The target was the bacterial putative sulfur carrier protein TM_0983.

Target sequence: MAKYQVTKTLDVRGEVCPVPDVETKRALQNMKPGEILEVWIDYPMSKERIPETVKKLGHEVLEIEEVGPSEWKIYIKVK

Starting nanobody, numbered sequentially along the chain: QVQLVESGGGLVQPGGSLRLSCAASGFPFGNHVMNWVRQPPGKGLEWVSGITNGRGLPVYADSVEGRFTIIRDNDKKMVYLQMTSLKTEDTAVYYCAKDANRYIIDPRGNFDHEGQGTQVTVSS

All structures and outcomes described here were computed, and none was measured in an experiment.

The first step was T52V. The binder's Thr52 lay against target Asp11 and hydrogen-bonded to it. In the T52V variant, predicted recognition of the target was poorer. Valine still touched Asp11 but made no hydrogen bond. Since the two side chains are similar in shape, the missing hydroxyl was the likely cause. The starting design remained the parent, the best design so far and the basis for the next step.

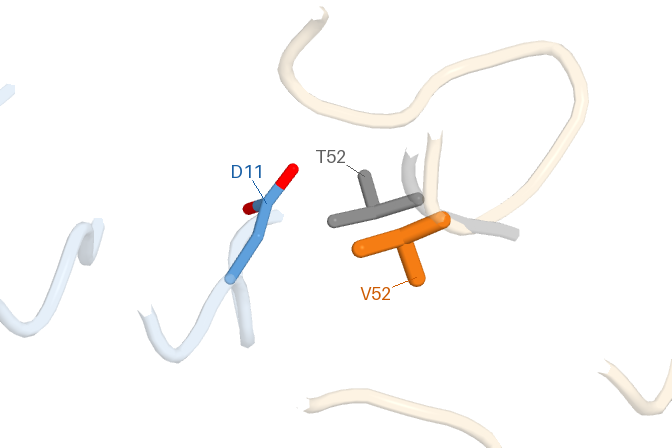
T52V beside target Asp11, with the old side chain in gray, the new one in orange and the target in blue. These views use one predicted model apiece and draw its polar contacts as dashes; the discussion ignores those that don't recur across predictions.

Step 2 combined G30S, Y103R and R108N. Gly30 had no lasting contact, and Arg108 formed a salt bridge with target Glu35. Tyr103 nestled among target Leu10, Val12, Glu15, Val19 and Glu23, hydrogen-bonded to Glu15 and paired its backbone with that of Asp11. The model suggested that these mutations left affinity lower than before. Arg103 gained a salt bridge to Glu15 but lost both valines, while Ser30 and Asn108 made no steady contact. Lost nonpolar packing, the lost Glu35 bridge or both may have been responsible.

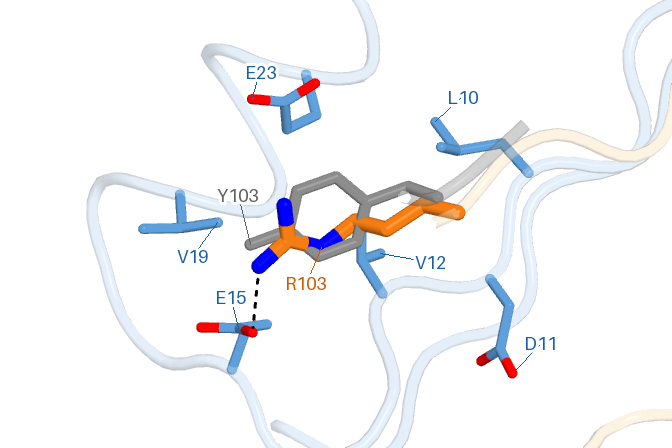
Y103R with target Leu10, Asp11, Val12, Glu15, Val19 and Glu23.

Step 3, L57F, changed a leucine that rested on target Asp11 and Trp40. Relative to the parent, the variant greatly reduced predicted binding. It could not be placed reliably on the target, so its contacts were unknown. A rigid ring may have been too bulky for the space that leucine occupied.

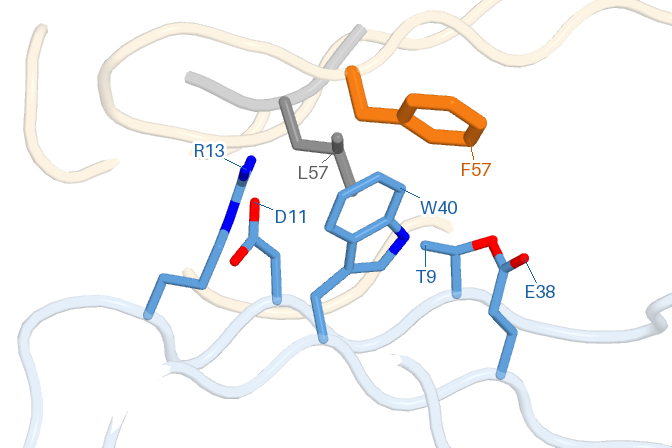
L57F with target Thr9, Asp11, Arg13, Glu38 and Trp40.

Step 4 made T52M, L57D and I104K together. Thr52 and Leu57 both met target Asp11, Leu57 also reached Trp40, and Ile104 lay on Lys8, Leu10 and Ala27. The thing to know about this set was that it severely weakened the modelled interaction. No dependable binding geometry emerged. Removing a hydroxyl, putting an acid near Asp11 and putting a lysine near Lys8 were all plausible liabilities, but their effects could not be separated.

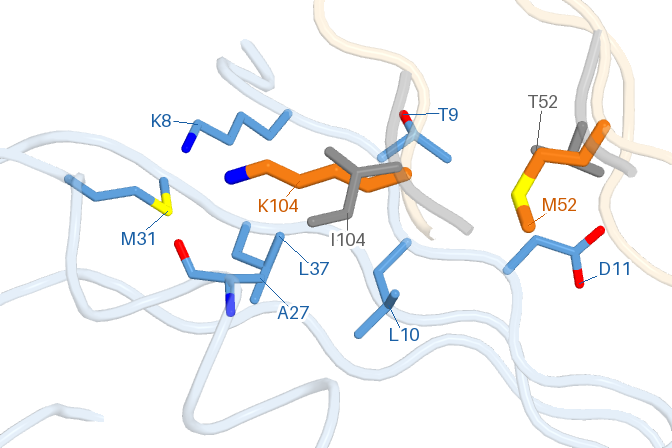
I104K and T52M, overlaid on the parent's pose, with target Lys8, Thr9, Leu10, Asp11, Ala27, Met31 and Leu37.

Step 5 brought I104E, I105N and P107H into the binder's CDR3 loop. Ile104 covered target Lys8, Leu10 and Ala27, Ile105 shared a backbone hydrogen bond with Thr9, and Pro107 only grazed Thr7. The short version: likely much worse binding. The model could not settle on an arrangement for the complex. Making two adjacent hydrophobic residues polar may have disturbed the loop, although His107 could also have contributed.

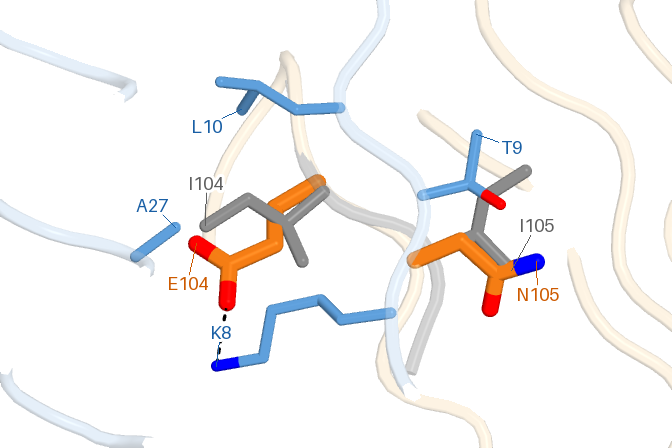
I104E and I105N with target Lys8, Thr9, Leu10 and Ala27.

Step 6, R102H, replaced an arginine that formed a salt bridge with target Glu15. In this variant, predicted recognition of the target was essentially intact. His102 made no lasting contact, suggesting that the bridge was worth little, as is common for charge pairs exposed to water. With no clear gain, the parent kept Arg102.

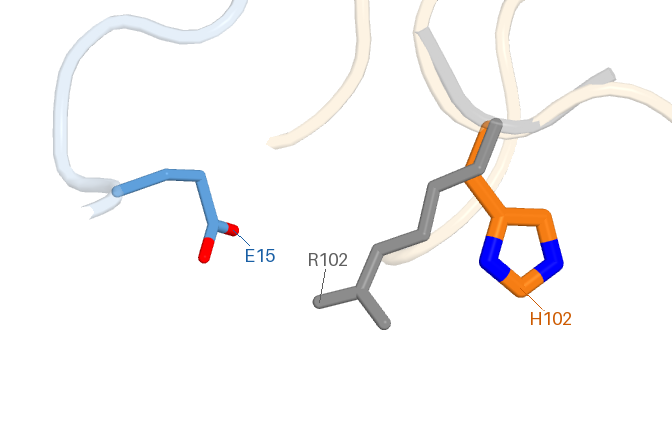
R102H with target Glu15.

Step 7 was V59Q, at a valine that leaned on target Thr9. The model suggested that V59Q left affinity about where it was. Glutamine touched Thr9 too, so a longer, flexible polar side chain could apparently do the same job. Val59 stayed in the parent.

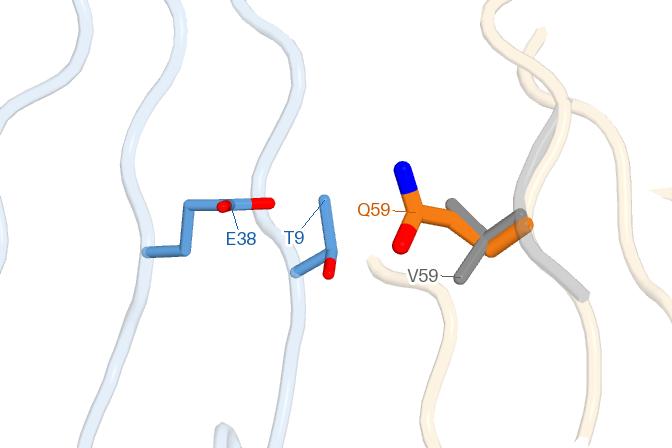
V59Q with target Thr9 and Glu38.

Step 8, Y103V, changed the tyrosine that spanned target Leu10, Val12, Glu15, Val19 and Glu23. Its predicted effect, relative to the parent, was to reduce binding. Valine reached only Leu10 and Glu23, and the hydrogen bonds to Glu15 and the Asp11 backbone were gone. Hydrophobicity alone seemed insufficient without the ring's reach and polar tip.

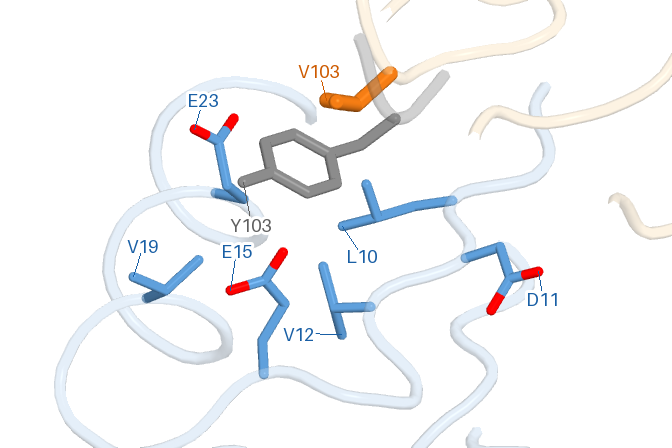
Y103V with target Leu10, Asp11, Val12, Glu15, Val19 and Glu23.

Step 9 tried Y103K at the same tyrosine, whose target neighbors were partly nonpolar and partly acidic. The main point about Y103K was that it weakened the computed interaction. The variant's placement was too uncertain to assign contacts. Lysine could in principle pair with Glu15 or Glu23, but its thin, flexible chain was probably a poor substitute for the ring's broad surface.

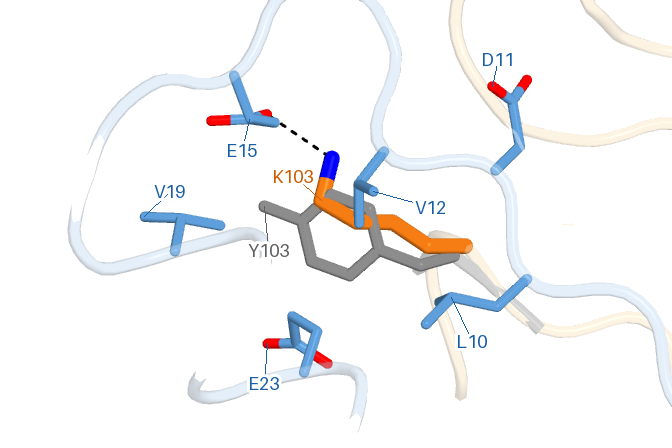
Y103K with target Leu10, Asp11, Val12, Glu15, Val19 and Glu23.

Step 10 combined L57I, Y103S and I105R. Leu57 touched target Asp11 and Trp40, Tyr103 covered the patch around Val12 and Val19, and Ile105 bonded to the Thr9 backbone. In short: likely far worse binding. No trustworthy model of the complex resulted. Losing the tyrosine fitted the earlier declines at position 103, but the other mutations may have added to the damage.

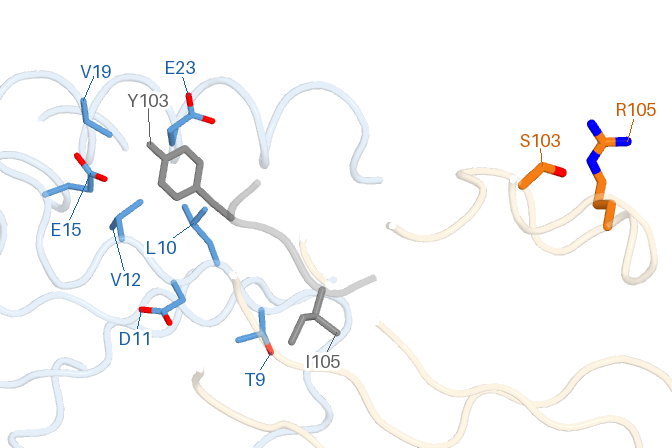
Y103S and I105R, overlaid on the parent's pose, with target Thr9, Leu10, Asp11, Val12, Glu15, Val19 and Glu23.

Step 11, P107R, replaced the proline that just brushed target Thr7. In the P107R variant, predicted recognition of the target was better, and it became the parent. Arg107 lay along Val6 and Thr7, paired its backbone with that of Thr7, and hydrogen-bonded to Thr9 and the Val6 backbone. Meanwhile, the binder's Asp106 lost its salt bridge to target Lys8. Proline has no backbone NH, so arginine probably helped both by extending the backbone pairing and by reaching farther with its side chain.

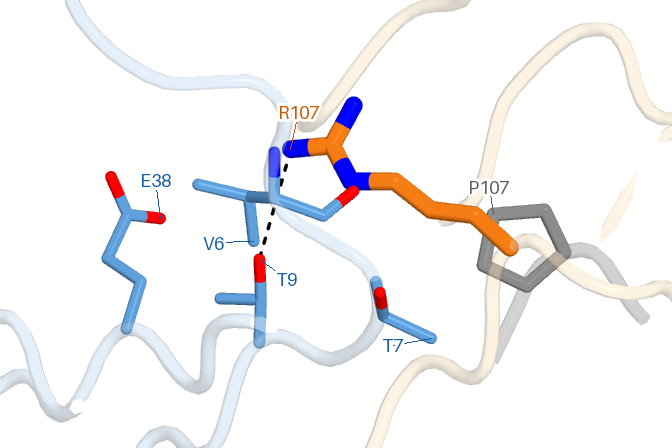
P107R with target Val6, Thr7, Thr9 and Glu38.

Step 12 was D106Q, at an aspartate that still rested against target Lys8. The model suggested that D106Q left affinity lower than the new parent's. Glutamine also touched Lys8, but the binder's Ile104 lost contact with target Leu10. Even without a salt bridge, a negative charge may have been useful between Lys8 and the loop's own arginines. Asp106 was kept.

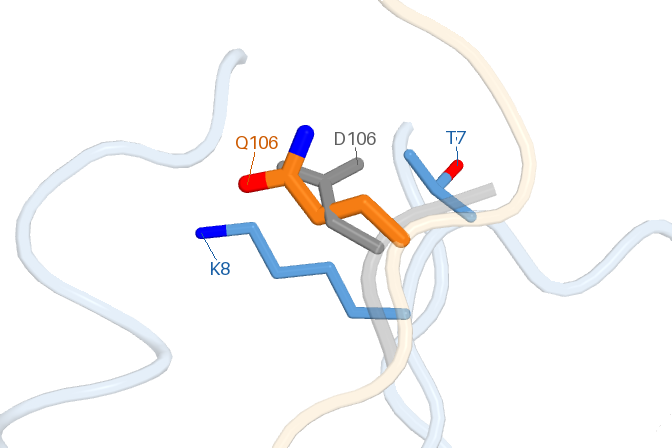
D106Q with target Thr7 and Lys8.

Step 13 made L57T, R107Y and R108F. Leu57 sat on target Asp11 and Trp40, and Arg107 engaged Val6, Thr7 and Thr9. Arg108 touched Thr7 and bridged to Glu35, though it lay near the similarly charged Lys8. Compared with the parent, this variant sharply reduced predicted binding. Its position on the target was unresolved, and with several contact sites altered at once, no single mutation could be blamed.

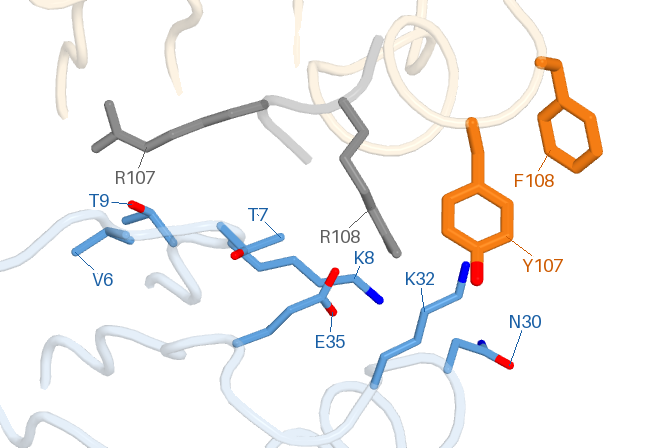
R107Y and R108F, overlaid on the parent's pose, with target Val6, Thr7, Lys8, Thr9, Asn30, Lys32 and Glu35.

Step 14, I104F, changed the isoleucine lying on target Lys8, Leu10 and Ala27. The thing to know about I104F was that it weakened the predicted interaction. Phenylalanine touched the same residues, so the contacts did not explain the decline. A flat ring may simply have fitted less well than a compact, branched chain.

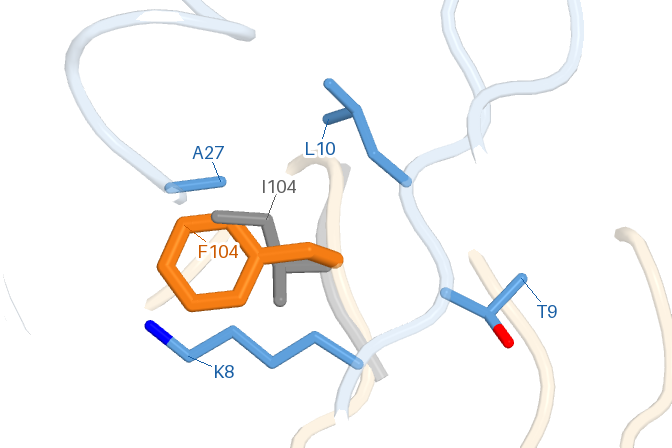
I104F with target Lys8, Thr9, Leu10 and Ala27.

Step 15 tested R107Y alone, at the arginine that engaged target Val6, Thr7 and Thr9. The short version for R107Y: likely much worse binding. Tyrosine lay along Val6 through Thr9 and kept the hydrogen bonds to Thr7 and Thr9, but not the one to the Val6 backbone. The binder's Val59 also lost Thr9. These modest changes hardly accounted for so large a drop, which hinted that arginine's charge or flexibility mattered.

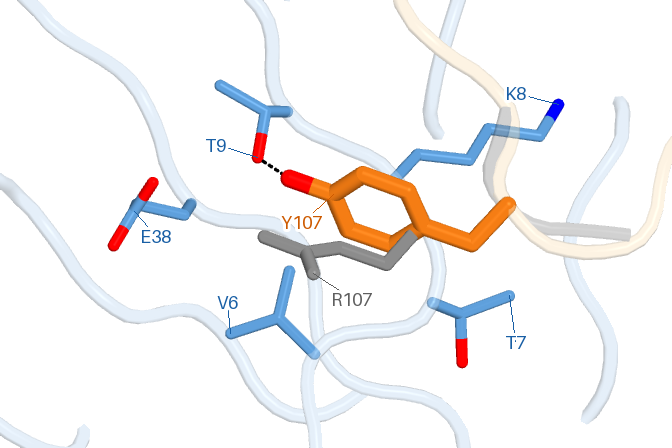
R107Y with target Val6, Thr7, Lys8, Thr9 and Glu38.

Step 16, T52N, returned to the threonine that touched and hydrogen-bonded to target Asp11. In this variant, predicted recognition was better, making it the new parent. Asn52 kept both interactions, consistent with a need for a hydrogen-bond donor there. Elsewhere, the binder's Asn101 gained a hydrogen bond to target Glu23, Ile105 settled against target Thr9, and Val59 shifted from Thr9 to Trp40, while Leu57 left Asp11 and Trp40. The gain may have come from this wider rearrangement.

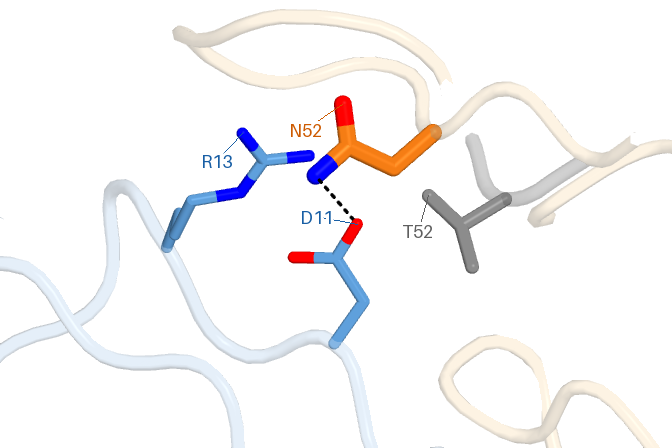
T52N with target Asp11 and Arg13.

Step 17 combined G30S, N52T and N53G. Asn52 was bonded to target Asp11, whereas Gly30 and Asn53 had no steady partners on the target. The model suggested that the set left affinity higher than before, and it was carried forward. The restored Thr52 held Asp11, Leu57 and Val59 regained their earlier contacts, and those just gained by Asn101 and Ile105 disappeared. Since the reversion alone would only have recreated the previous parent, G30S, N53G or both presumably helped. Neither new residue made lasting contact with the target, so an effect on loop shape was one possibility.

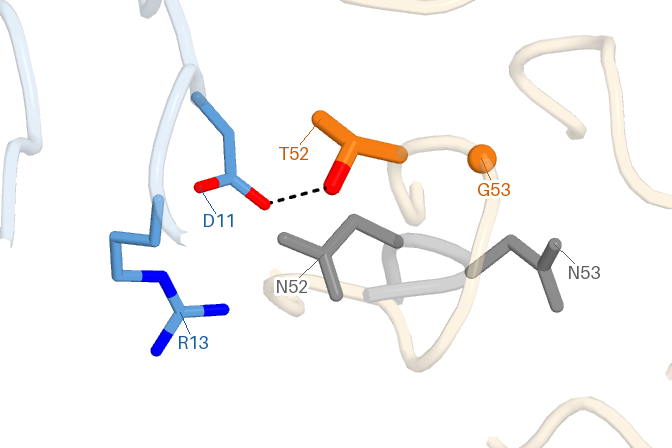
N52T and N53G with target Asp11 and Arg13.

Step 18 was V59Y, at the valine again resting on target Thr9. Its predicted effect, relative to the parent, was a large reduction in binding. Tyr59 touched Thr9 and Asp11 and hydrogen-bonded to Asp11 and Arg13, and the binder's Arg55 bonded to the Arg13 backbone. However, Thr52 and Leu57 both lost their hold on Asp11. The large ring probably displaced interactions worth more than those it added.

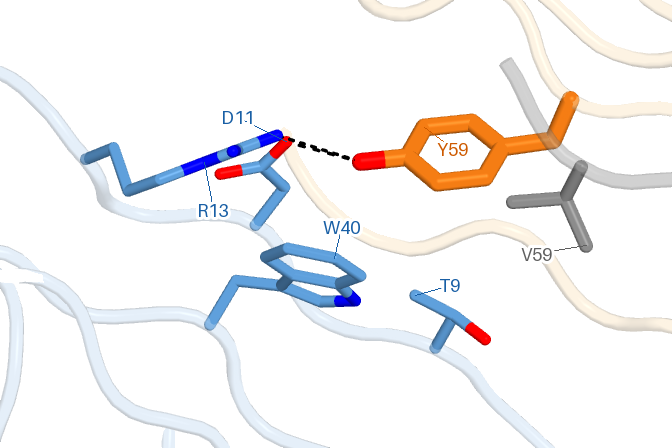
V59Y with target Thr9, Asp11, Arg13 and Trp40.

The best design overall came from step 17. It differed from the start by G30S, N53G and P107R and was predicted to bind far better, with a confidently modelled interface.

Final sequence: QVQLVESGGGLVQPGGSLRLSCAASGFPFSNHVMNWVRQPPGKGLEWVSGITGGRGLPVYADSVEGRFTIIRDNDKKMVYLQMTSLKTEDTAVYYCAKDANRYIIDRRGNFDHEGQGTQVTVSS

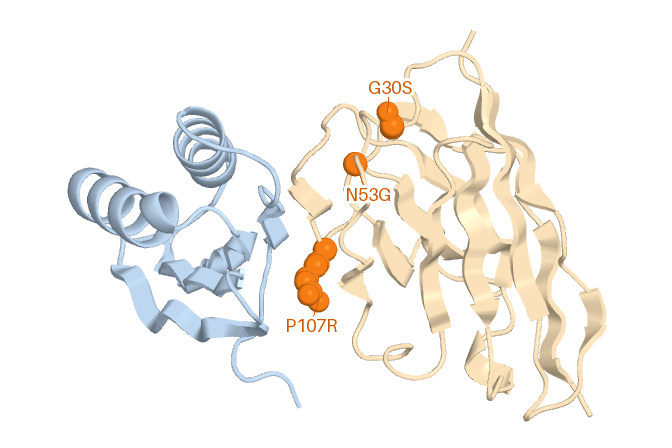
The whole final complex, with the target in pale blue, the binder in pale orange and the side chains that differ from the start as orange spheres.

Taken together, the predictions favored a binder whose backbone at positions 103, 105 and 107 paired with target Asp11, Thr9 and Thr7. Along that loop, they preferred tyrosine at 103 to cover the Leu10, Val12 and Val19 patch and bond to Glu15, isoleucine at 104, aspartate at 106 beside target Lys8, and arginine at 107 along Val6 and Thr7. Arg108 retained its bridge to target Glu35 but was never changed alone, while the bridge from Arg102 appeared dispensable.

Around target Asp11, the predictions favored a small hydrogen-bond donor at binder position 52, leucine at 57, and valine or glutamine at 59, with Ser30 and Gly53 supported only as a pair. They argued against aromatic rings at 57, 59, 104 and 107, against small or positively charged replacements for Tyr103, and against new hydrogen bonds gained at the expense of the existing hold on Asp11.